Side-chain choices in a minibinder for a DUF433 protein

The binder covers a surface of a bacterial DUF433 domain-containing protein that runs from short strands and threonine-bearing loops, past charged and aromatic side chains, to a partly hydrophobic helical stretch near the C-terminus. All structures and binding effects described here are computed, with none measured.

Target sequence: MPTVQKSIRIQEKTLKEIEQIARDTGKEFSVVANELLDEAVRMQRCPGIVFTEGTTGRRARIAGTGIEVWEVIATYKGVDENLNRLQKAYHWLTEQQLRSAIGYYRTYPEGIDLLIKQNAGLTEEQVHKKYPFLIREDR

Starting binder, 92 residues: SDDAPVTEAELKEMLGNEPIFKRFLRRLKDFVDSSDLDAKKFGLDNLEVETFTPDQFINVFKKAFASKDDSNAVKQLKQFLFRFLFFLLANR

A model of the two together, with the target as the first chain:
């Protein structure tokens, strides 16, 4: 999708905060600004979801937790979309928290499906190959 | 393509980039604080972002991948660790 240019006035305090995020993450200002705007729109549509910096990009997660939406959805699919079985797997989360993750997925499935697919390719065998000293004890 | 294994010294050098390492540790701490994870079992009960060392990180990883616990909390911990390691490799 191509980008378009629009001019806006930003309060100085807000601008400085965005600039600090850019410095802290090593990202360009425009990248950070676009991420924040997209996430704000998604949070308006999907109550109970917030965003955090993941190792490979921005990640939707259940507000008040470190639990990412894609993980919940992967588990949900793994239990044949049975909410009672999902609740068993996440017994410390409320039903509403789990439903918030499901609602986000129904609104924005593509990014979540990609993360699930990418994670299915990450295995202990790959970690062993790339970082052998982390898995094996020296003998 | 870079198939060469990463050495311990190499990983410690990658973790010496304090902004990236501290950012990861903040997310890890948020996860630990909001999860059912037995933090003490993995050396995460005293996670202080400003003082947590690369050696402590390596110990966390070793404990996580030696664990036979297949709970969601441990799976998520492993996934945090996987992704960070692959991110570091991509920025080698």
């Amino acid at each position: 999708m191509p980008t378009v240019q629009k001019s806006i006035r930003i309060q100085e305090k807000t601008l400085k905060e965005i600039e600090q995020i850019a410095r802290d993450t090593g990202k360009e200002f425009s990248v950070v600004a676009n991420e924040l705007l997209d996430e704000a729109v998604r949070m308006q549509r999907c109550p109970g979801i917030v965003f955090t910096e993941g190792t490979t990009g921005r990640r939707a997660r259940i507000a008040g937790t470190g639990i990412e939406v894609w993980e919940v959805i992967a588990t949900y699919k793994g239990v044949d979309e049975n909410l009672n079985r999902l609740q068993k797997a996440y017994h410390w989360l409320t039903e509403q928290q789990l439903r918030s993750a499901i609602g986000y997925y129904r609104t924005y499935p593509e990014g979540i499906d990609l993360l699930i697919k990418q994670n299915a390719g990450l295995t202990e065998e790959q970690v062993h190959k790339k970082y052998p000293f982390l898995i094996r004890e020296d003998r | 393509s870079d198939d060469a294994p990463v050495t311990e010294a190499e990983l410690k050098e990658m973790l010496g980039n304090e902004p990236i390492f501290k950012r990861f540790l903040r997310r890890l701490k948020d996860f630990v604080d909001s999860s059912d994870l037995d933090a003490k079992k993995f050396g995460l009960d005293n996670l202080e972002v400003e003082t947590f060392t690369p050696d402590q990180f390596i110990n966390v990883f070793k404990k996580a991948f030696a664990s036979k616990d297949d709970s969601n909390a441990v799976k998520q911990l492993k996934q945090f660790l996987f992704r960070f390691l692959f991110f570091l490799l991509a920025n080698r």

Each round modifies the reference, the best design so far. Residues belong to the binder unless marked as the target's.

Q: In round 1, what follows from R23A in helix 2 with K78A and F82Y in helix 4?

A: The variant ranks lower and is set aside. In the reference, K78 forms a salt bridge with target E124, and F82 lies against target L122, T123, E124 and V127. The variant cannot be placed reliably, so its contacts are unknown, and no single substitution can be blamed.

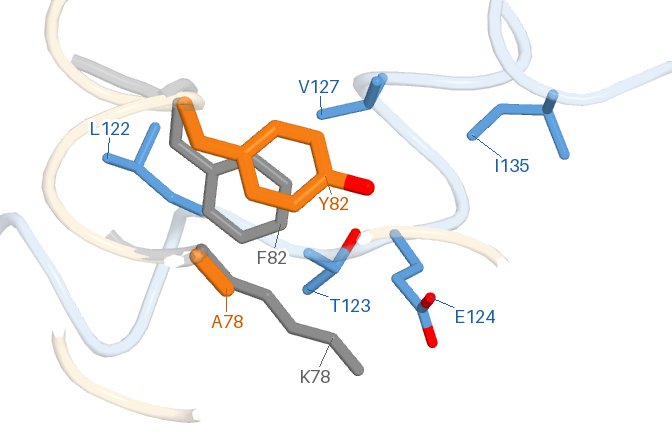
F82Y and K78A overlaid on the earlier pose near target L122, E124 and V127, with old side chains gray, new ones orange and target residues blue. Each close-up shows one of several predicted models, with close polar atoms joined by dashes; some don't hold up in repeat predictions, and the text doesn't count them.

Q: Round 2 makes F84T in helix 4. How does it fare?

A: It scores below the starting design, which stays. F84 rests on target T55, and the variant has no dependable pose. The smaller, more polar threonine may give up useful packing.

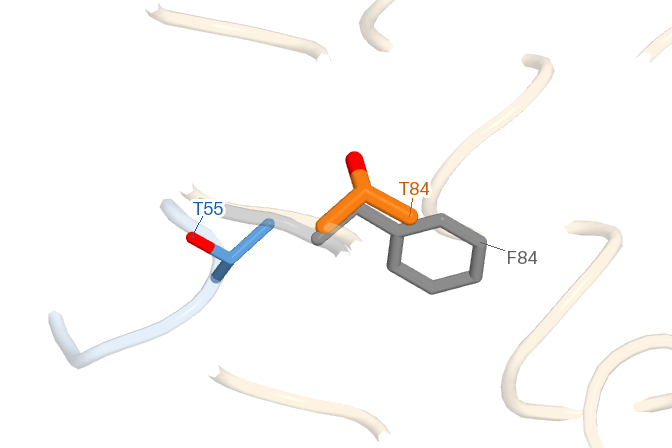
F84T overlaid on the earlier pose beside target T55.

Q: What does F80R, also in helix 4, do in round 3?

A: It is expected to give a far stronger binder, which becomes the reference. Phenylalanine has no consistent target contact, whereas arginine forms a salt bridge with target E71 and a hydrogen bond to the backbone of target G66. Its long, positive side chain appears to suit this acidic patch, even though R83 loses its pairing with target E68.

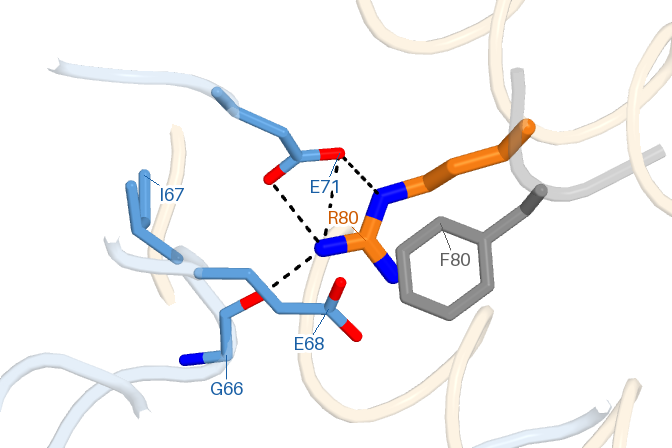
F80R with target G66, I67, E68 and E71.

Q: Round 4 pairs L88Q with L89F at the end of helix 4. What results?

A: The ranking is about level, and neither is kept. Q88 gains a hydrogen bond to the backbone of target T55, while F89 loses leucine's packing against target K130. Gain and loss may cancel.

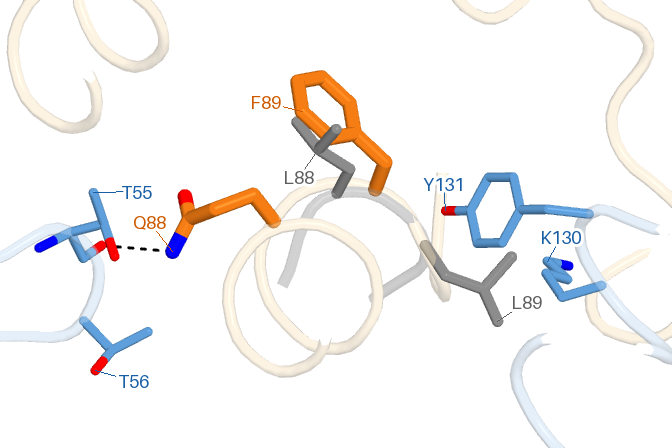
L88Q and L89F with target T55, T56, K130 and Y131.

Q: How does K78T in helix 4 compare in round 5?

A: It scores about the same, and K78 stays. In this reference the lysine no longer holds target E124, and threonine finds no lasting partner either, so there seems little to lose.

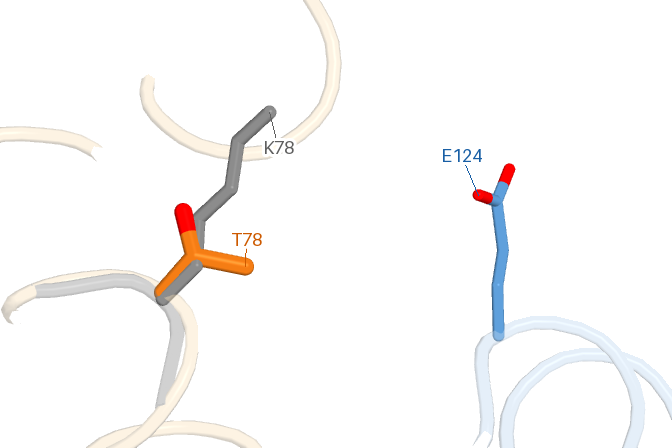
K78T near target E124.

Q: Round 6 combines D2A and V6W in the N-terminal loop with R23Y in helix 2. Where does it rank?

A: It ranks far lower and is dropped. W6 keeps valine's backbone hydrogen bond with target K130, and D2 has little contact to give up. Y23, however, loses arginine's packing along target E53, G54 and T55, and the salt bridge from D30 to target R61 disappears. A loosened helix 2 is plausible, though R23Y is not tested alone.

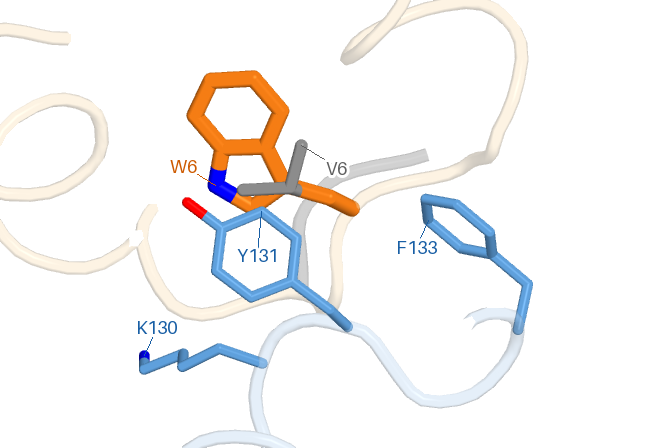
V6W with target K130, Y131 and F133.

Q: What comes of round 7, with F31I in helix 2 and F82V and R83M in helix 4?

A: The set is computed to be unfavorable, so the reference holds. V82 trades target E124 for target L122, M83 retains packing against target W70 and L122, and position 31 stays marginal. These contacts do not explain the decline.

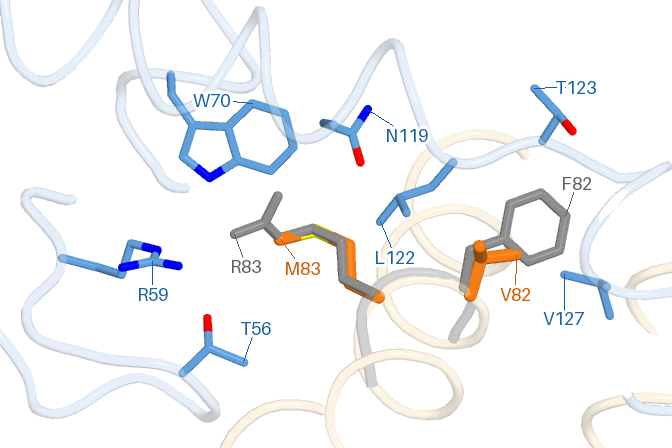
R83M and F82V with target W70, N119, L122 and V127.

Q: Round 8 tries F31D and F82R. What is the effect?

A: The variant is expected to be a far weaker binder and is discarded. R82 hydrogen-bonds to the backbone of target L122 but puts a charged residue beside hydrophobic target V127, a possible mismatch. D31 lacks stable target contact, and neighboring D30 loses its salt bridge to target R61. Either substitution could be responsible.

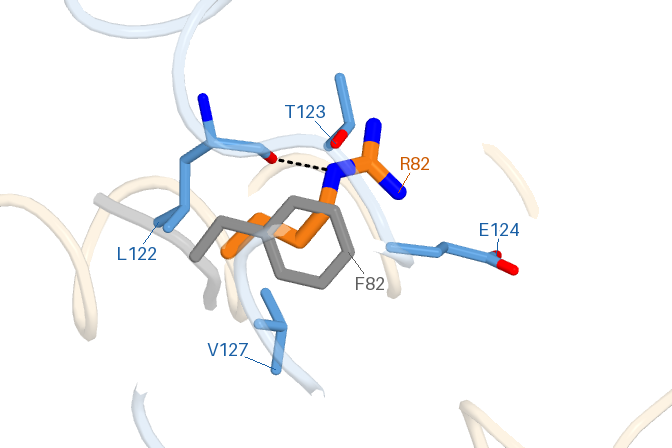
F82R with target L122, T123, E124 and V127.

Q: Round 9 places R27G, F65W and Q76V in helices 2, 3 and 4. How does it score?

A: It scores about even with the reference, which remains. G27 loses arginine's hydrogen bond to the backbone of target E53 but also removes a positive charge near target R61. W65 adds contact with target V127, while V76 only grazes target E71, where glutamine packs. These effects may offset one another.

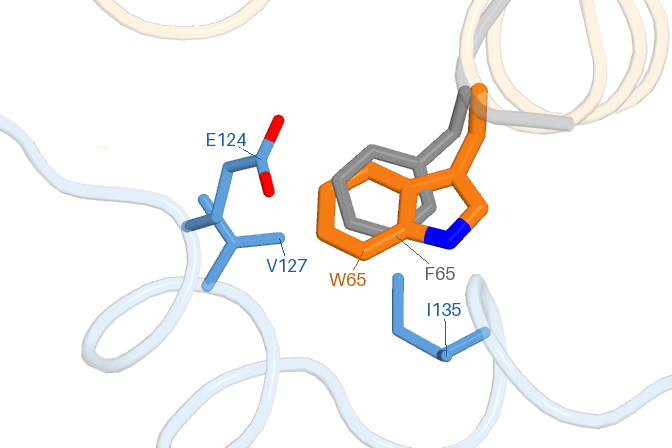
F65W with target E124, V127 and I135.

Q: What happens in round 10, when F31I joins R83P and F87R in helix 4?

A: The design scores far below the reference and is not kept. R83 ordinarily lies against target W70 and L122, and F87 against target T56, but no reliable complex emerges for the variant. Proline lacks a backbone amide hydrogen and may disrupt the helix, although its effect is not isolated.

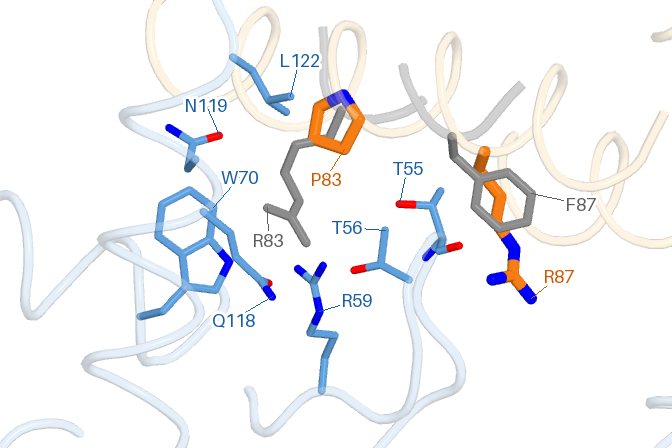
R83P and F87R with target T56, R59, W70 and L122.

Q: Round 11 makes R23M in helix 2 and R80M in helix 4. What is predicted?

A: The pair is computed to be highly unfavorable, and both arginines stay. The variant's placement is uncertain. Methionine cannot reproduce the salt bridge from R80 to target E71, a likely cost given round 3, and disturbed packing of position 23 along target E53 to T55 may add to it.

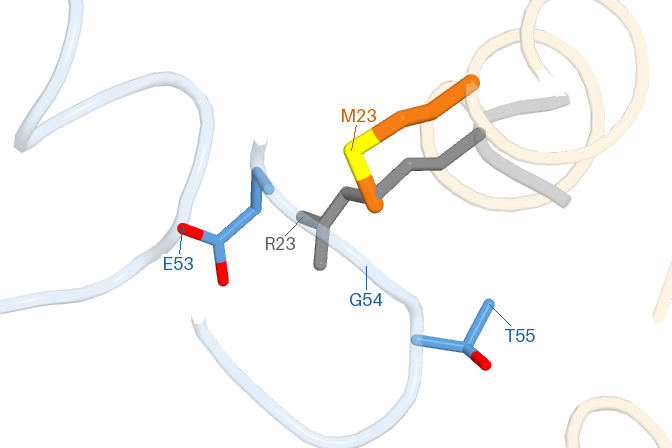
R23M with target E53, G54 and T55.

Q: How do N72T and F82I, both in helix 4, fare in round 12?

A: The design ranks higher and becomes the reference. T72 exchanges asparagine's hydrogen bonds to target T75 and Y90 for one to the backbone of target A89, while Q76 gains hydrogen bonds to target E71 and Y90. I82 packs against target L122 and V127, where phenylalanine meets target E124 and V127. Valine makes the same shift in round 7, so that shift alone does not establish a cause, and the credit belongs to the pair.

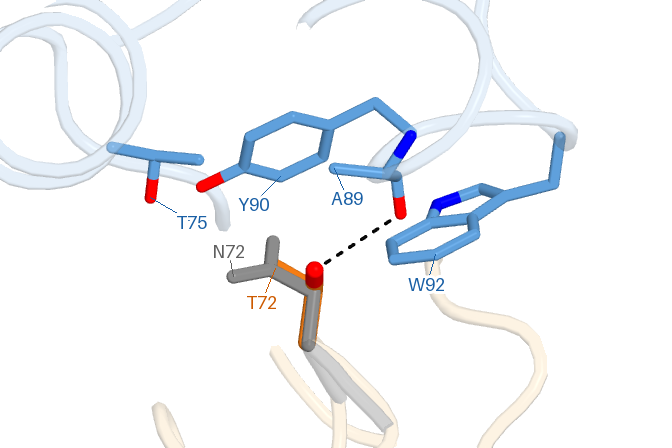
N72T with target T75, A89, Y90 and W92.

Q: Round 13 introduces L11Q in helix 1. Where does it land?

A: It ranks about the same, and L11 is retained. Both side chains rest against target F133, suggesting that this contact tolerates a polar residue of similar size.

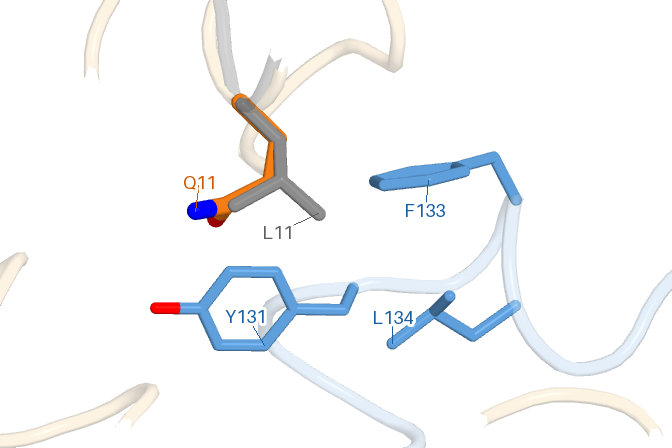
L11Q with target Y131, F133 and L134.

Q: What about F65I in helix 3, in round 14?

A: It is computed to be roughly neutral and is not adopted. Isoleucine keeps phenylalanine's contact with target E124, so an aromatic ring seems dispensable here.

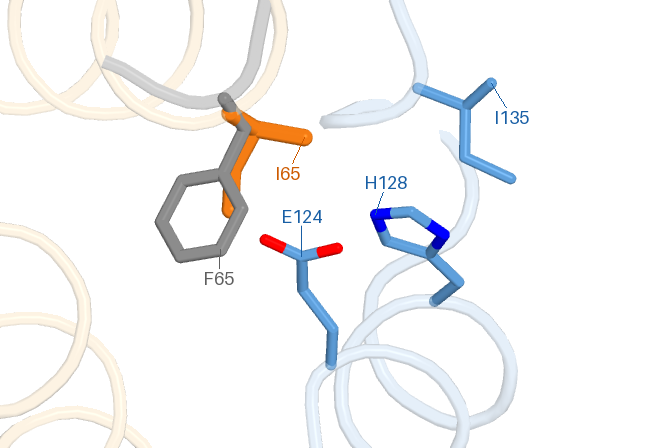
F65I with target E124, H128 and I135.

Q: Round 15 combines P19K and N-terminal neighbors unchanged, R27N in helix 2 and R83E in helix 4. What follows?

A: The variant scores above the reference and replaces it. R83 sits near the like charge of target R59, whereas E83 forms a salt bridge with it and a hydrogen bond to target N119. N27 keeps the hydrogen bond to the backbone of target E53 without a positive charge near target R61. In helix 2, K19 bonds to the backbone of target T25, where proline has no regular contact. Better charge matching is a reasonable explanation, but the substitutions are judged only together.

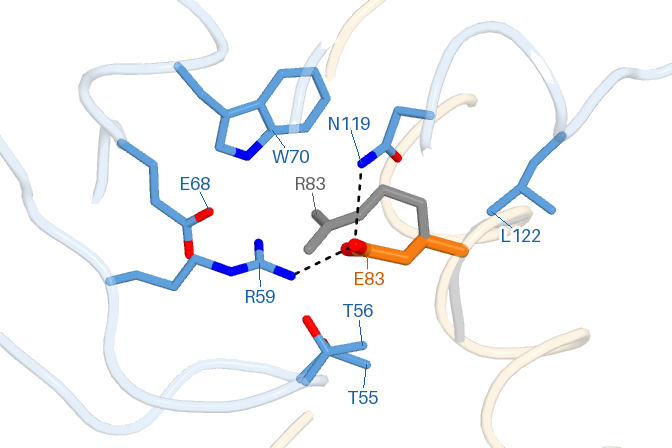
R83E with target T55, R59, N119 and L122.

Q: Round 16 makes V6Q in the N-terminal loop, F31H in helix 2 and Q79K in helix 4. How does it compare?

A: It is expected to be a weaker binder, and the reference stands. Q6 loses valine's backbone hydrogen bond with target K130 and its packing against target Y131. K79 loses glutamine's hydrogen bonds to the backbone of target N119 and L122, while H31 remains peripheral. Either loss could account for the decline.

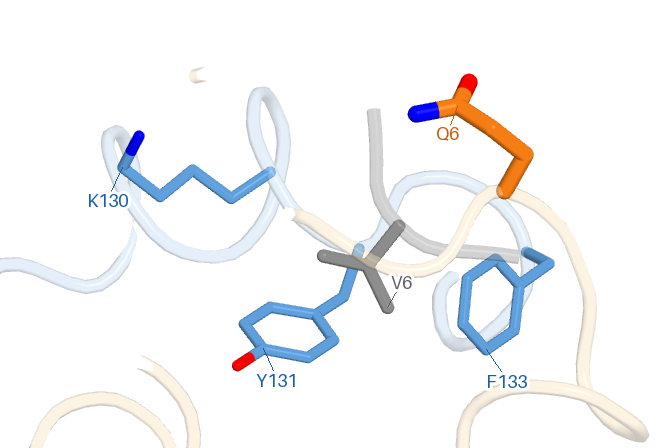
V6Q with target K130, Y131 and F133.

The best design is that of round 15, carrying P19K, R27N, N72T, F80R, F82I and R83E. It ranks far higher than the start, and its interface is predicted with confidence.

Final sequence: SDDAPVTEAELKEMLGNEKIFKRFLRNLKDFVDSSDLDAKKFGLDNLEVETFTPDQFINVFKKAFASKDDSTAVKQLKQRLIEFLFFLLANR

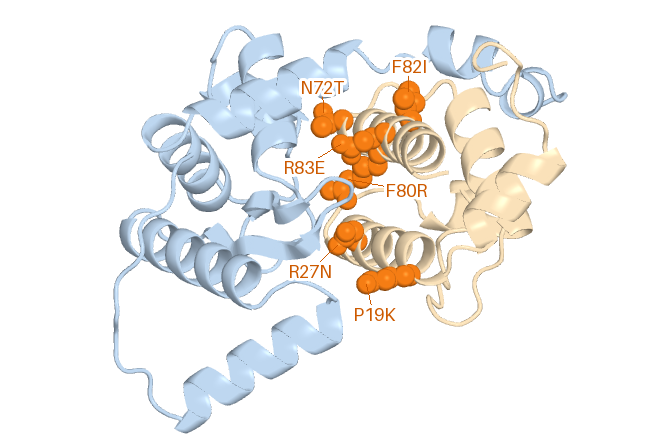
The final complex, with the target pale blue, the binder pale orange and side chains that differ from the start as orange spheres.

The predictions favor a helix 4 that matches the target's charges. The clearest case is arginine at 80, facing target E71 and the backbone of target G66. Grouped substitutions also support glutamate at 83 opposite target R59, threonine at 72 beside target A89, and hydrophobic isoleucine at 82 against target L122 and V127. Glutamines at 76 and 79 supply hydrogen bonds, while F61, L85 and F86 cover the patch around target V127. Elsewhere, the favored design holds target K130 with V6, meets target E53 with R23 and neutral N27, and pairs D30 with target R61.

Positions 11, 65 and 78 tolerate the single substitutions tried. The predictions disfavor threonine at 84 and, less certainly because other substitutions accompany them, proline within helix 4, arginine at 82, lysine at 79, methionine at 80, and the tested replacements of V6, R23 and F31.